# Designing a minibinder for a flavodoxin-like protein

How does a small protein grip a surface made largely of loops, where aromatic rings lie beside exposed backbone and charged side chains? Covering the rings sheds water favorably, but any polar group buried along with them needs a new partner. This is the problem posed by our target, a flavodoxin-like domain-containing protein from Eubacteriales.

Target sequence: MYGNLRKIVSLNKEAFMKILLLYYSYGGNTHRAARHIQKILGCDVQEILTVTPYSGDYNSVVSQGKREVEEGYEPPVRPFDKDLDHYDTVILGTPVWWYTFAPAVKTVLNAADWNGKTVYPFATNGGWIGHTFRDMKTACAGADVKQGLNIRFDGDQMQTSIAEIDRWTAEIKEE

Starting binder: QKPSPKKRKAVKEFKKGLPEIRKYLEKLLEKGEITEEQFFKAEDALDAALDKFFAGLKVNLPIDR

The binder meets the site with two helices and a C-terminal tail. All structures and binding outcomes here are predictions, untested by experiment. Each mutant is made from the working design, the best so far, and compared with it.

## P62->K

What happens when lysine replaces proline in the binder's tail? Predicted binding is reduced, so proline stays. K62 gives up proline's contact and backbone hydrogen bond with target W128, instead meeting target V62 and bonding to W98 and Y99. Binder D47 loses a backbone bond to target Y99, and binder L61 leaves target W98 and Y99. These losses may outweigh the gains.

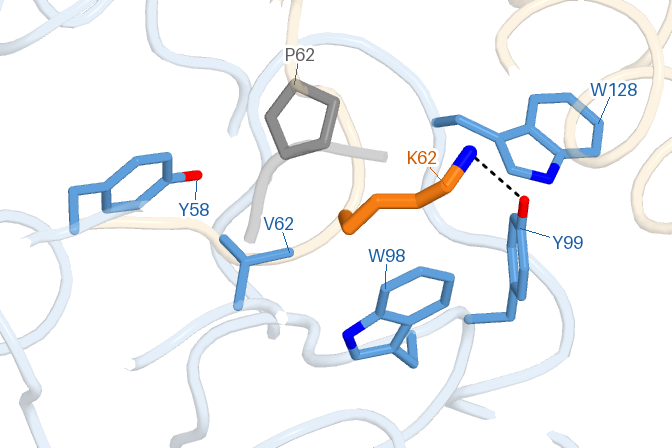
P62->K, with the old side chain gray, the new one orange, and target residues including W98, Y99 and W128 blue. Throughout, dashed lines are the polar contacts of just the one model drawn; the text counts only contacts that most of the models share.

## F54->M

And methionine for phenylalanine in the second helix? Predicted affinity rises, and M54 joins the working design. F54 has no lasting target contact, and M54 only grazes target Y99. The benefit may be indirect, since contacts shift in both the first helix and the tail, where binder R65 trades a backbone bond with target N29 for one with S25.

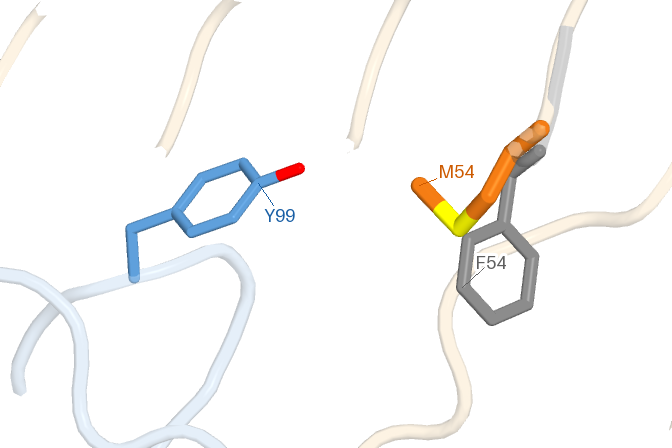
F54->M beside target Y99.

## P19->E

What does glutamate do in place of proline in the first helix? Predicted binding is improved, and E19 is carried forward. P19 rests against target W128, whereas E19 only brushes W128 and N150. Removing proline may relieve helical strain. The tail also shifts: binder L61 leaves target W98 and Y99, while binder P62 meets target V62 and bonds to the W98 backbone.

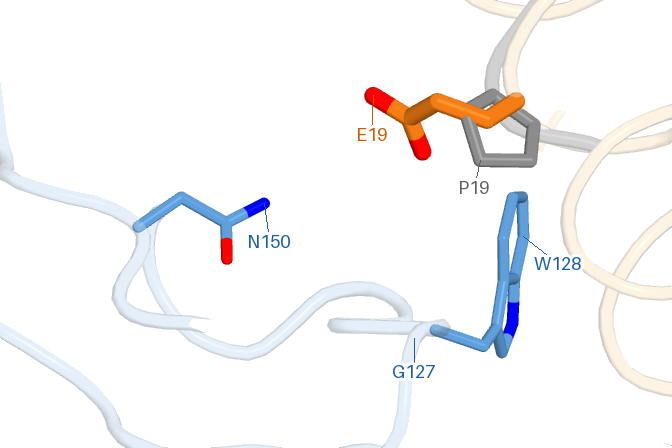
P19->E with target G127, W128 and N150.

## E19->S

How does a small serine compare here? Predicted binding is essentially unchanged, and E19 remains. Serine replaces glutamate's glancing contacts with a hydrogen bond to the backbone of target G127. Such a bond may do little more than repay the cost of displacing water.

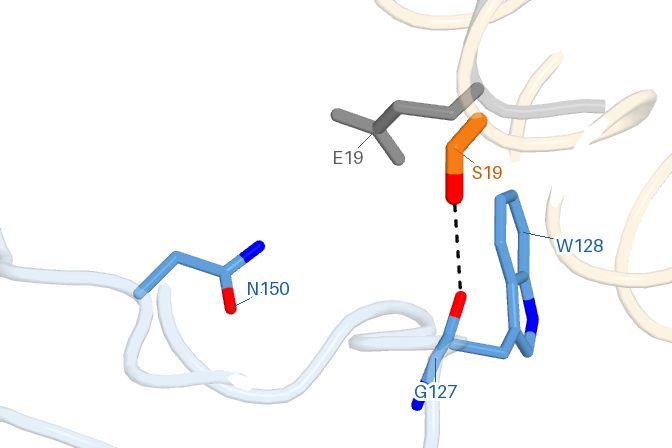
E19->S with target G127, W128 and N150.

## E19->K

Suppose the charge is reversed instead? Predicted affinity holds about level, so E19 stays. Lysine lies against target W128 but approaches the like charge of target R152. Since three quite different residues perform similarly, the earlier gain probably comes from losing proline.

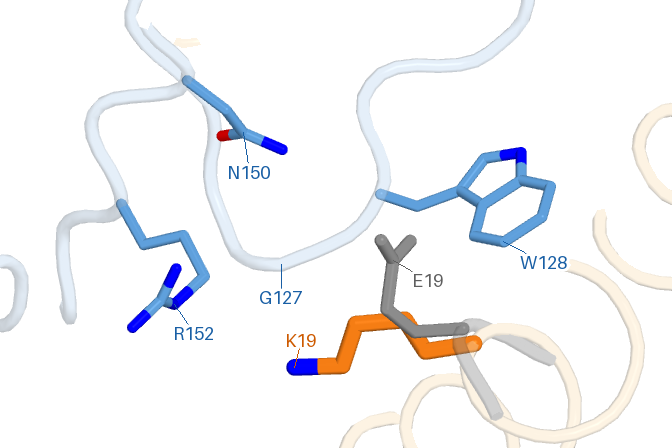
E19->K near target W128 and R152.

## E43->N

What follows from a shorter, neutral side chain at this second-helix position? Predicted affinity falls sharply, and E43 is kept. Glutamate contacts target H131 and forms a salt bridge with R134, while asparagine bonds to the backbone of target G130. Binder P62 also loses its hold on target V62 and W98. The new bond appears to be a poor substitute for the charge pair.

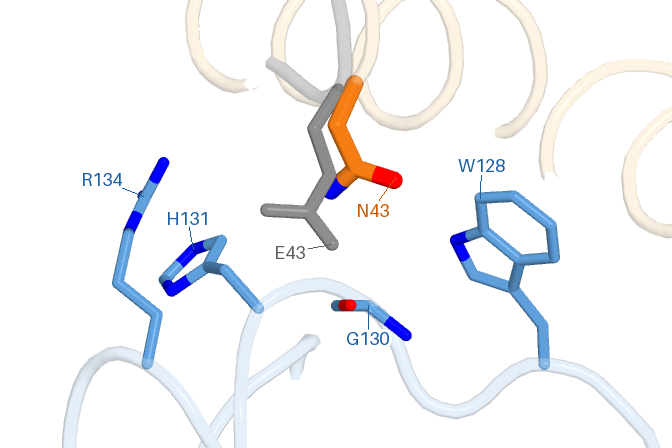
E43->N with target G130, H131 and R134.

## R65->S

What if the binder ends in serine? Predicted binding is about the same, and R65 stays. Arginine lies along target Y26 and Y58, and its backbone bonds to those of target G27, G28 and N29. Serine merely skims N29. The contacts do not explain why this loss costs so little.

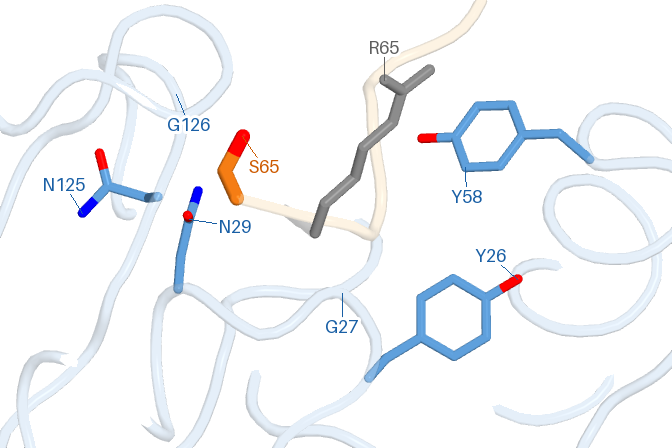
R65->S among target Y26, G27, N29 and Y58.

## L46->I

How does leucine's isomer fare in the second helix? Predicted binding is reduced, and the edit is dropped. Both residues touch target W128, but the mutant loses the salt bridge from binder K12 to target D154, along with contacts made by binder K15 and R22, despite gains elsewhere. Branching nearer the backbone may disturb how the helices sit together.

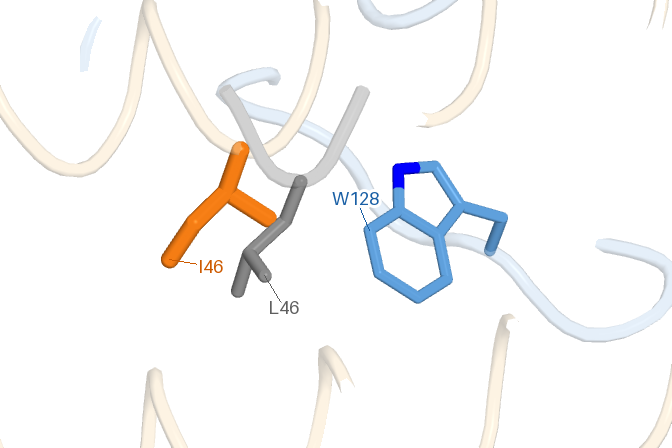
L46->I beside target W128.

## L46->Y

And an aromatic ring at the same position? Predicted affinity falls, leaving L46 in place. Tyrosine also contacts target W128, so the contacts alone offer no explanation. Taken with isoleucine, the result suggests that leucine's particular shape suits this space.

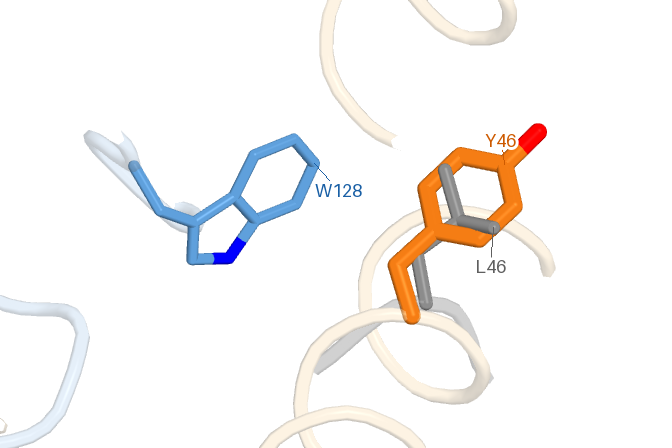
L46->Y beside target W128.

## D47->W

What comes of putting tryptophan one residue further along? Predicted binding is greatly reduced, and D47 is retained. Aspartate sits against target Y99 and hydrogen-bonds to W128. The mutant cannot be placed reliably on the target, so crowding and the loss of that bond are only possible explanations.

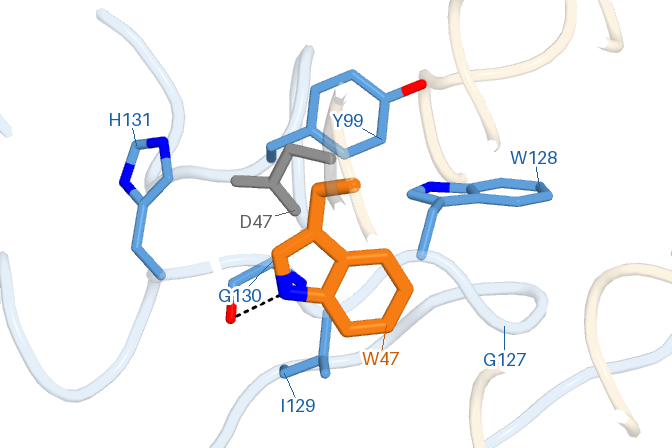
D47->W with target Y99, W128 and H131.

## D47->L

How about leucine, which is closer to aspartate in size? Again predicted affinity falls steeply, and D47 stays. Leucine preserves the contact with target Y99, but its side chain cannot hydrogen-bond to W128. Both replacements point to a need for a polar partner among these rings.

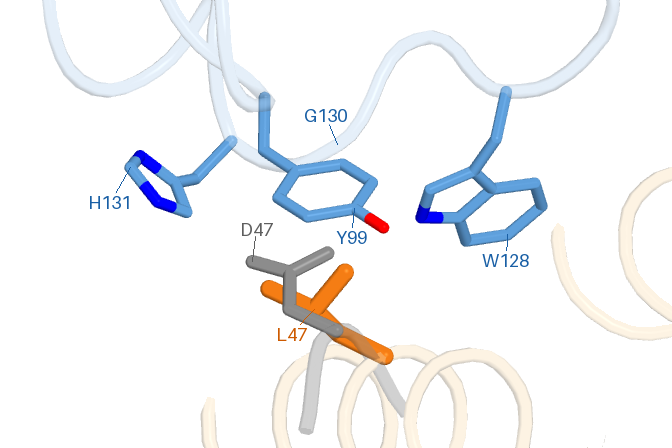
D47->L with target Y99, W128 and H131.

## D44->W

What does tryptophan do in place of this other second-helix aspartate? It reduces predicted binding and is set aside. The salt bridge to target R134 gives way to faint contact with H131 and R134. A new bridge between binder R8 and target D154 apparently does not compensate.

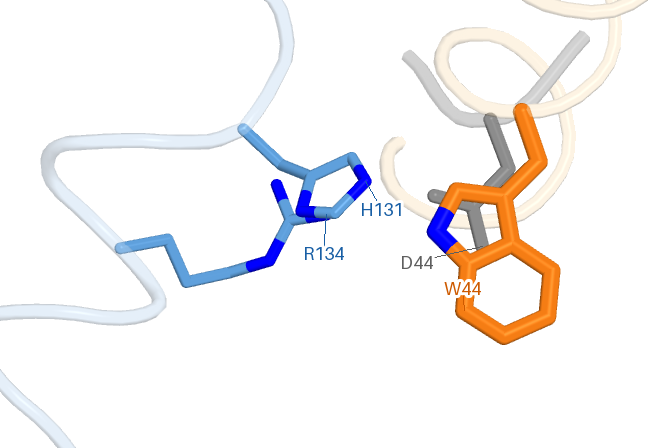
D44->W near target H131 and R134.

## D64->Q

What if the tail's aspartate becomes a longer, neutral glutamine? Predicted binding is effectively unchanged, so D64 remains. Hydrogen bonds to target N29 and T124 disappear, while contacts with target P95, T124 and N125 and the backbone bond to V96 persist. The charge seems dispensable here.

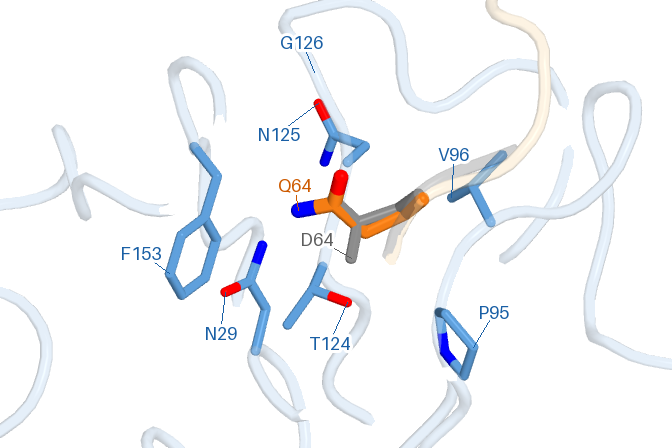
D64->Q among target N29, P95, V96, T124 and N125.

## L61->F

How does the tail respond to phenylalanine for leucine? Predicted affinity scarcely moves, and L61 is kept. In the working design, leucine only brushes target Y58, and phenylalanine finds no consistent partner. There is probably little at stake in a side chain so loosely engaged.

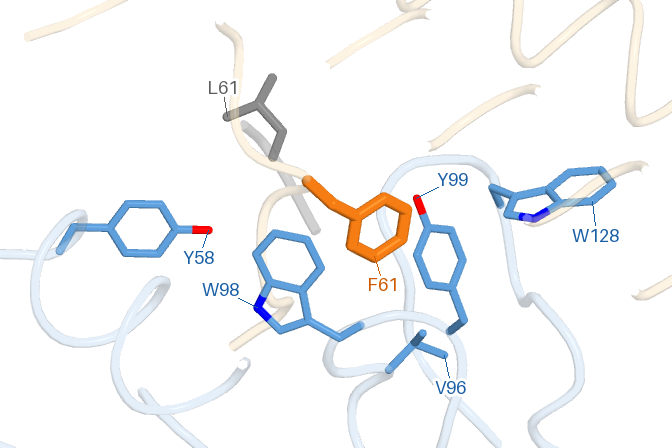
L61->F with target Y58, W98 and Y99.

## E43->H

Back in the second helix, what does histidine make of position 43? Predicted binding is reduced, and glutamate stays. Histidine meets target W128 and bonds to the G130 backbone, but the salt bridge to target R134 is gone. Asparagine loses that bridge too, which strengthens the case for a negative charge. Histidine's added contacts may explain its smaller penalty.

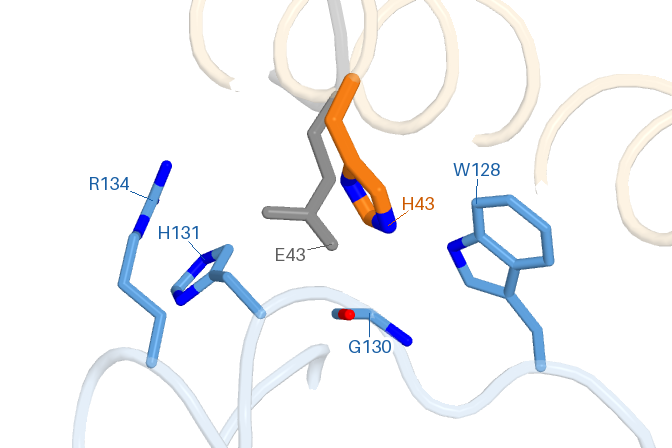
E43->H with target W128, G130, H131 and R134.

## P62->H

And histidine in place of the tail's proline? Predicted affinity rises, and H62 enters the working design. It keeps proline's contacts with target V62 and W98, including the backbone bond to W98, and adds a hydrogen bond to target Y99.

Lysine makes these same contacts with the opposite outcome, so that bond alone is not the explanation. Lysine, however, is tested in the starting design, where other contacts are lost in the exchange. Histidine enters a tail already lying against target W98 and gives up nothing. Either that setting or the ring's shape may account for the difference.

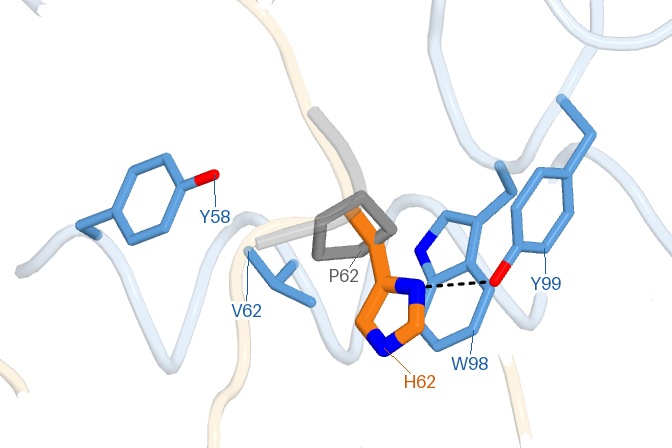
P62->H with target V62, W98 and Y99.

## Q1->M

What happens with methionine at the binder's N-terminus? Predicted binding is more or less unchanged, and Q1 stays. A hydrogen bond to target D57 is exchanged for contact with target N59, plausibly an even trade at a mobile chain end.

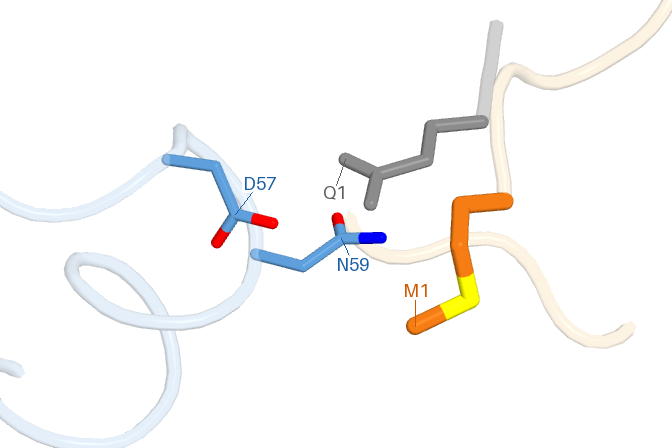
Q1->M near target D57 and N59.

## D64->Y

How does a bulky tyrosine fare at position 64 of the tail? Predicted affinity stays roughly level, and D64 is retained. Tyrosine loses the bonds to target N29 and T124, keeps the backbone bond to V96, and adds a backbone bond to W97. Next door, binder R65 exchanges its bonds with target G27, G28 and N29 for one with S25. The tail seems able to settle in several comparable ways.

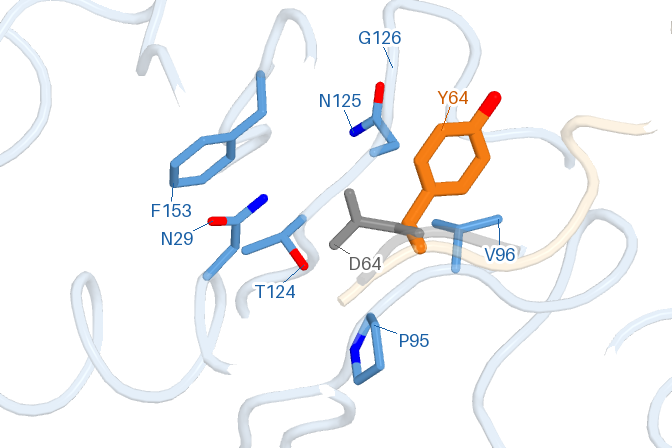
D64->Y among target N29, V96, T124, N125 and G126.

## The design with F54->M, P19->E and P62->H

The best design overall carries these three edits. Its predicted binding is greatly improved over the start, and its interface is modelled with confidence.

Final binder: QKPSPKKRKAVKEFKKGLEEIRKYLEKLLEKGEITEEQFFKAEDALDAALDKFMAGLKVNLHIDR

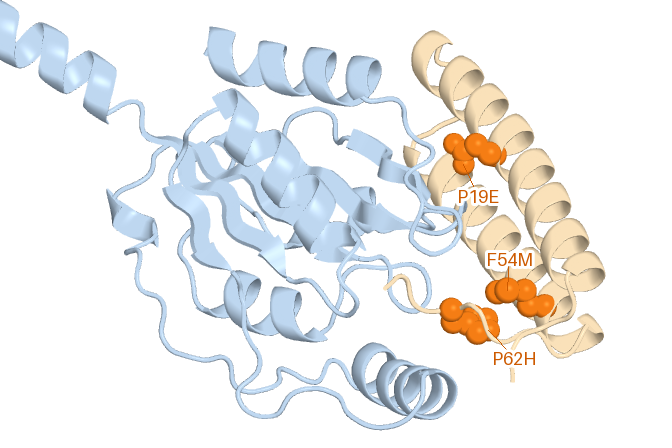
The final complex, with the target pale blue, the binder pale orange, and the side chains from F54->M, P19->E and P62->H as orange spheres.

## What does this target want from a binder?

The predictions most clearly favor acidic side chains on the second helix. Binder E43 and D44 pair with target R134, while binder D47 lies against target Y99 and hydrogen-bonds to W128 and H131. Nearby, binder L18, L46 and L50 cover target W128, with leucine preferred over isoleucine or tyrosine at 46. The other two leucines are untested.

In the tail, the predictions favor histidine at 62, bonding to target W98 and Y99. Binder I63 nestles among target Y26, Y58, W97 and W98, though no edit tests its importance. Methionine is preferred to phenylalanine at 54, and positions 1, 61, 64 and 65 tolerate the replacements tried.

The predictions argue against proline at binder position 19, against removing the negative charges that face target R134, and against hydrophobic replacements for binder D47, however inviting the surrounding rings may look.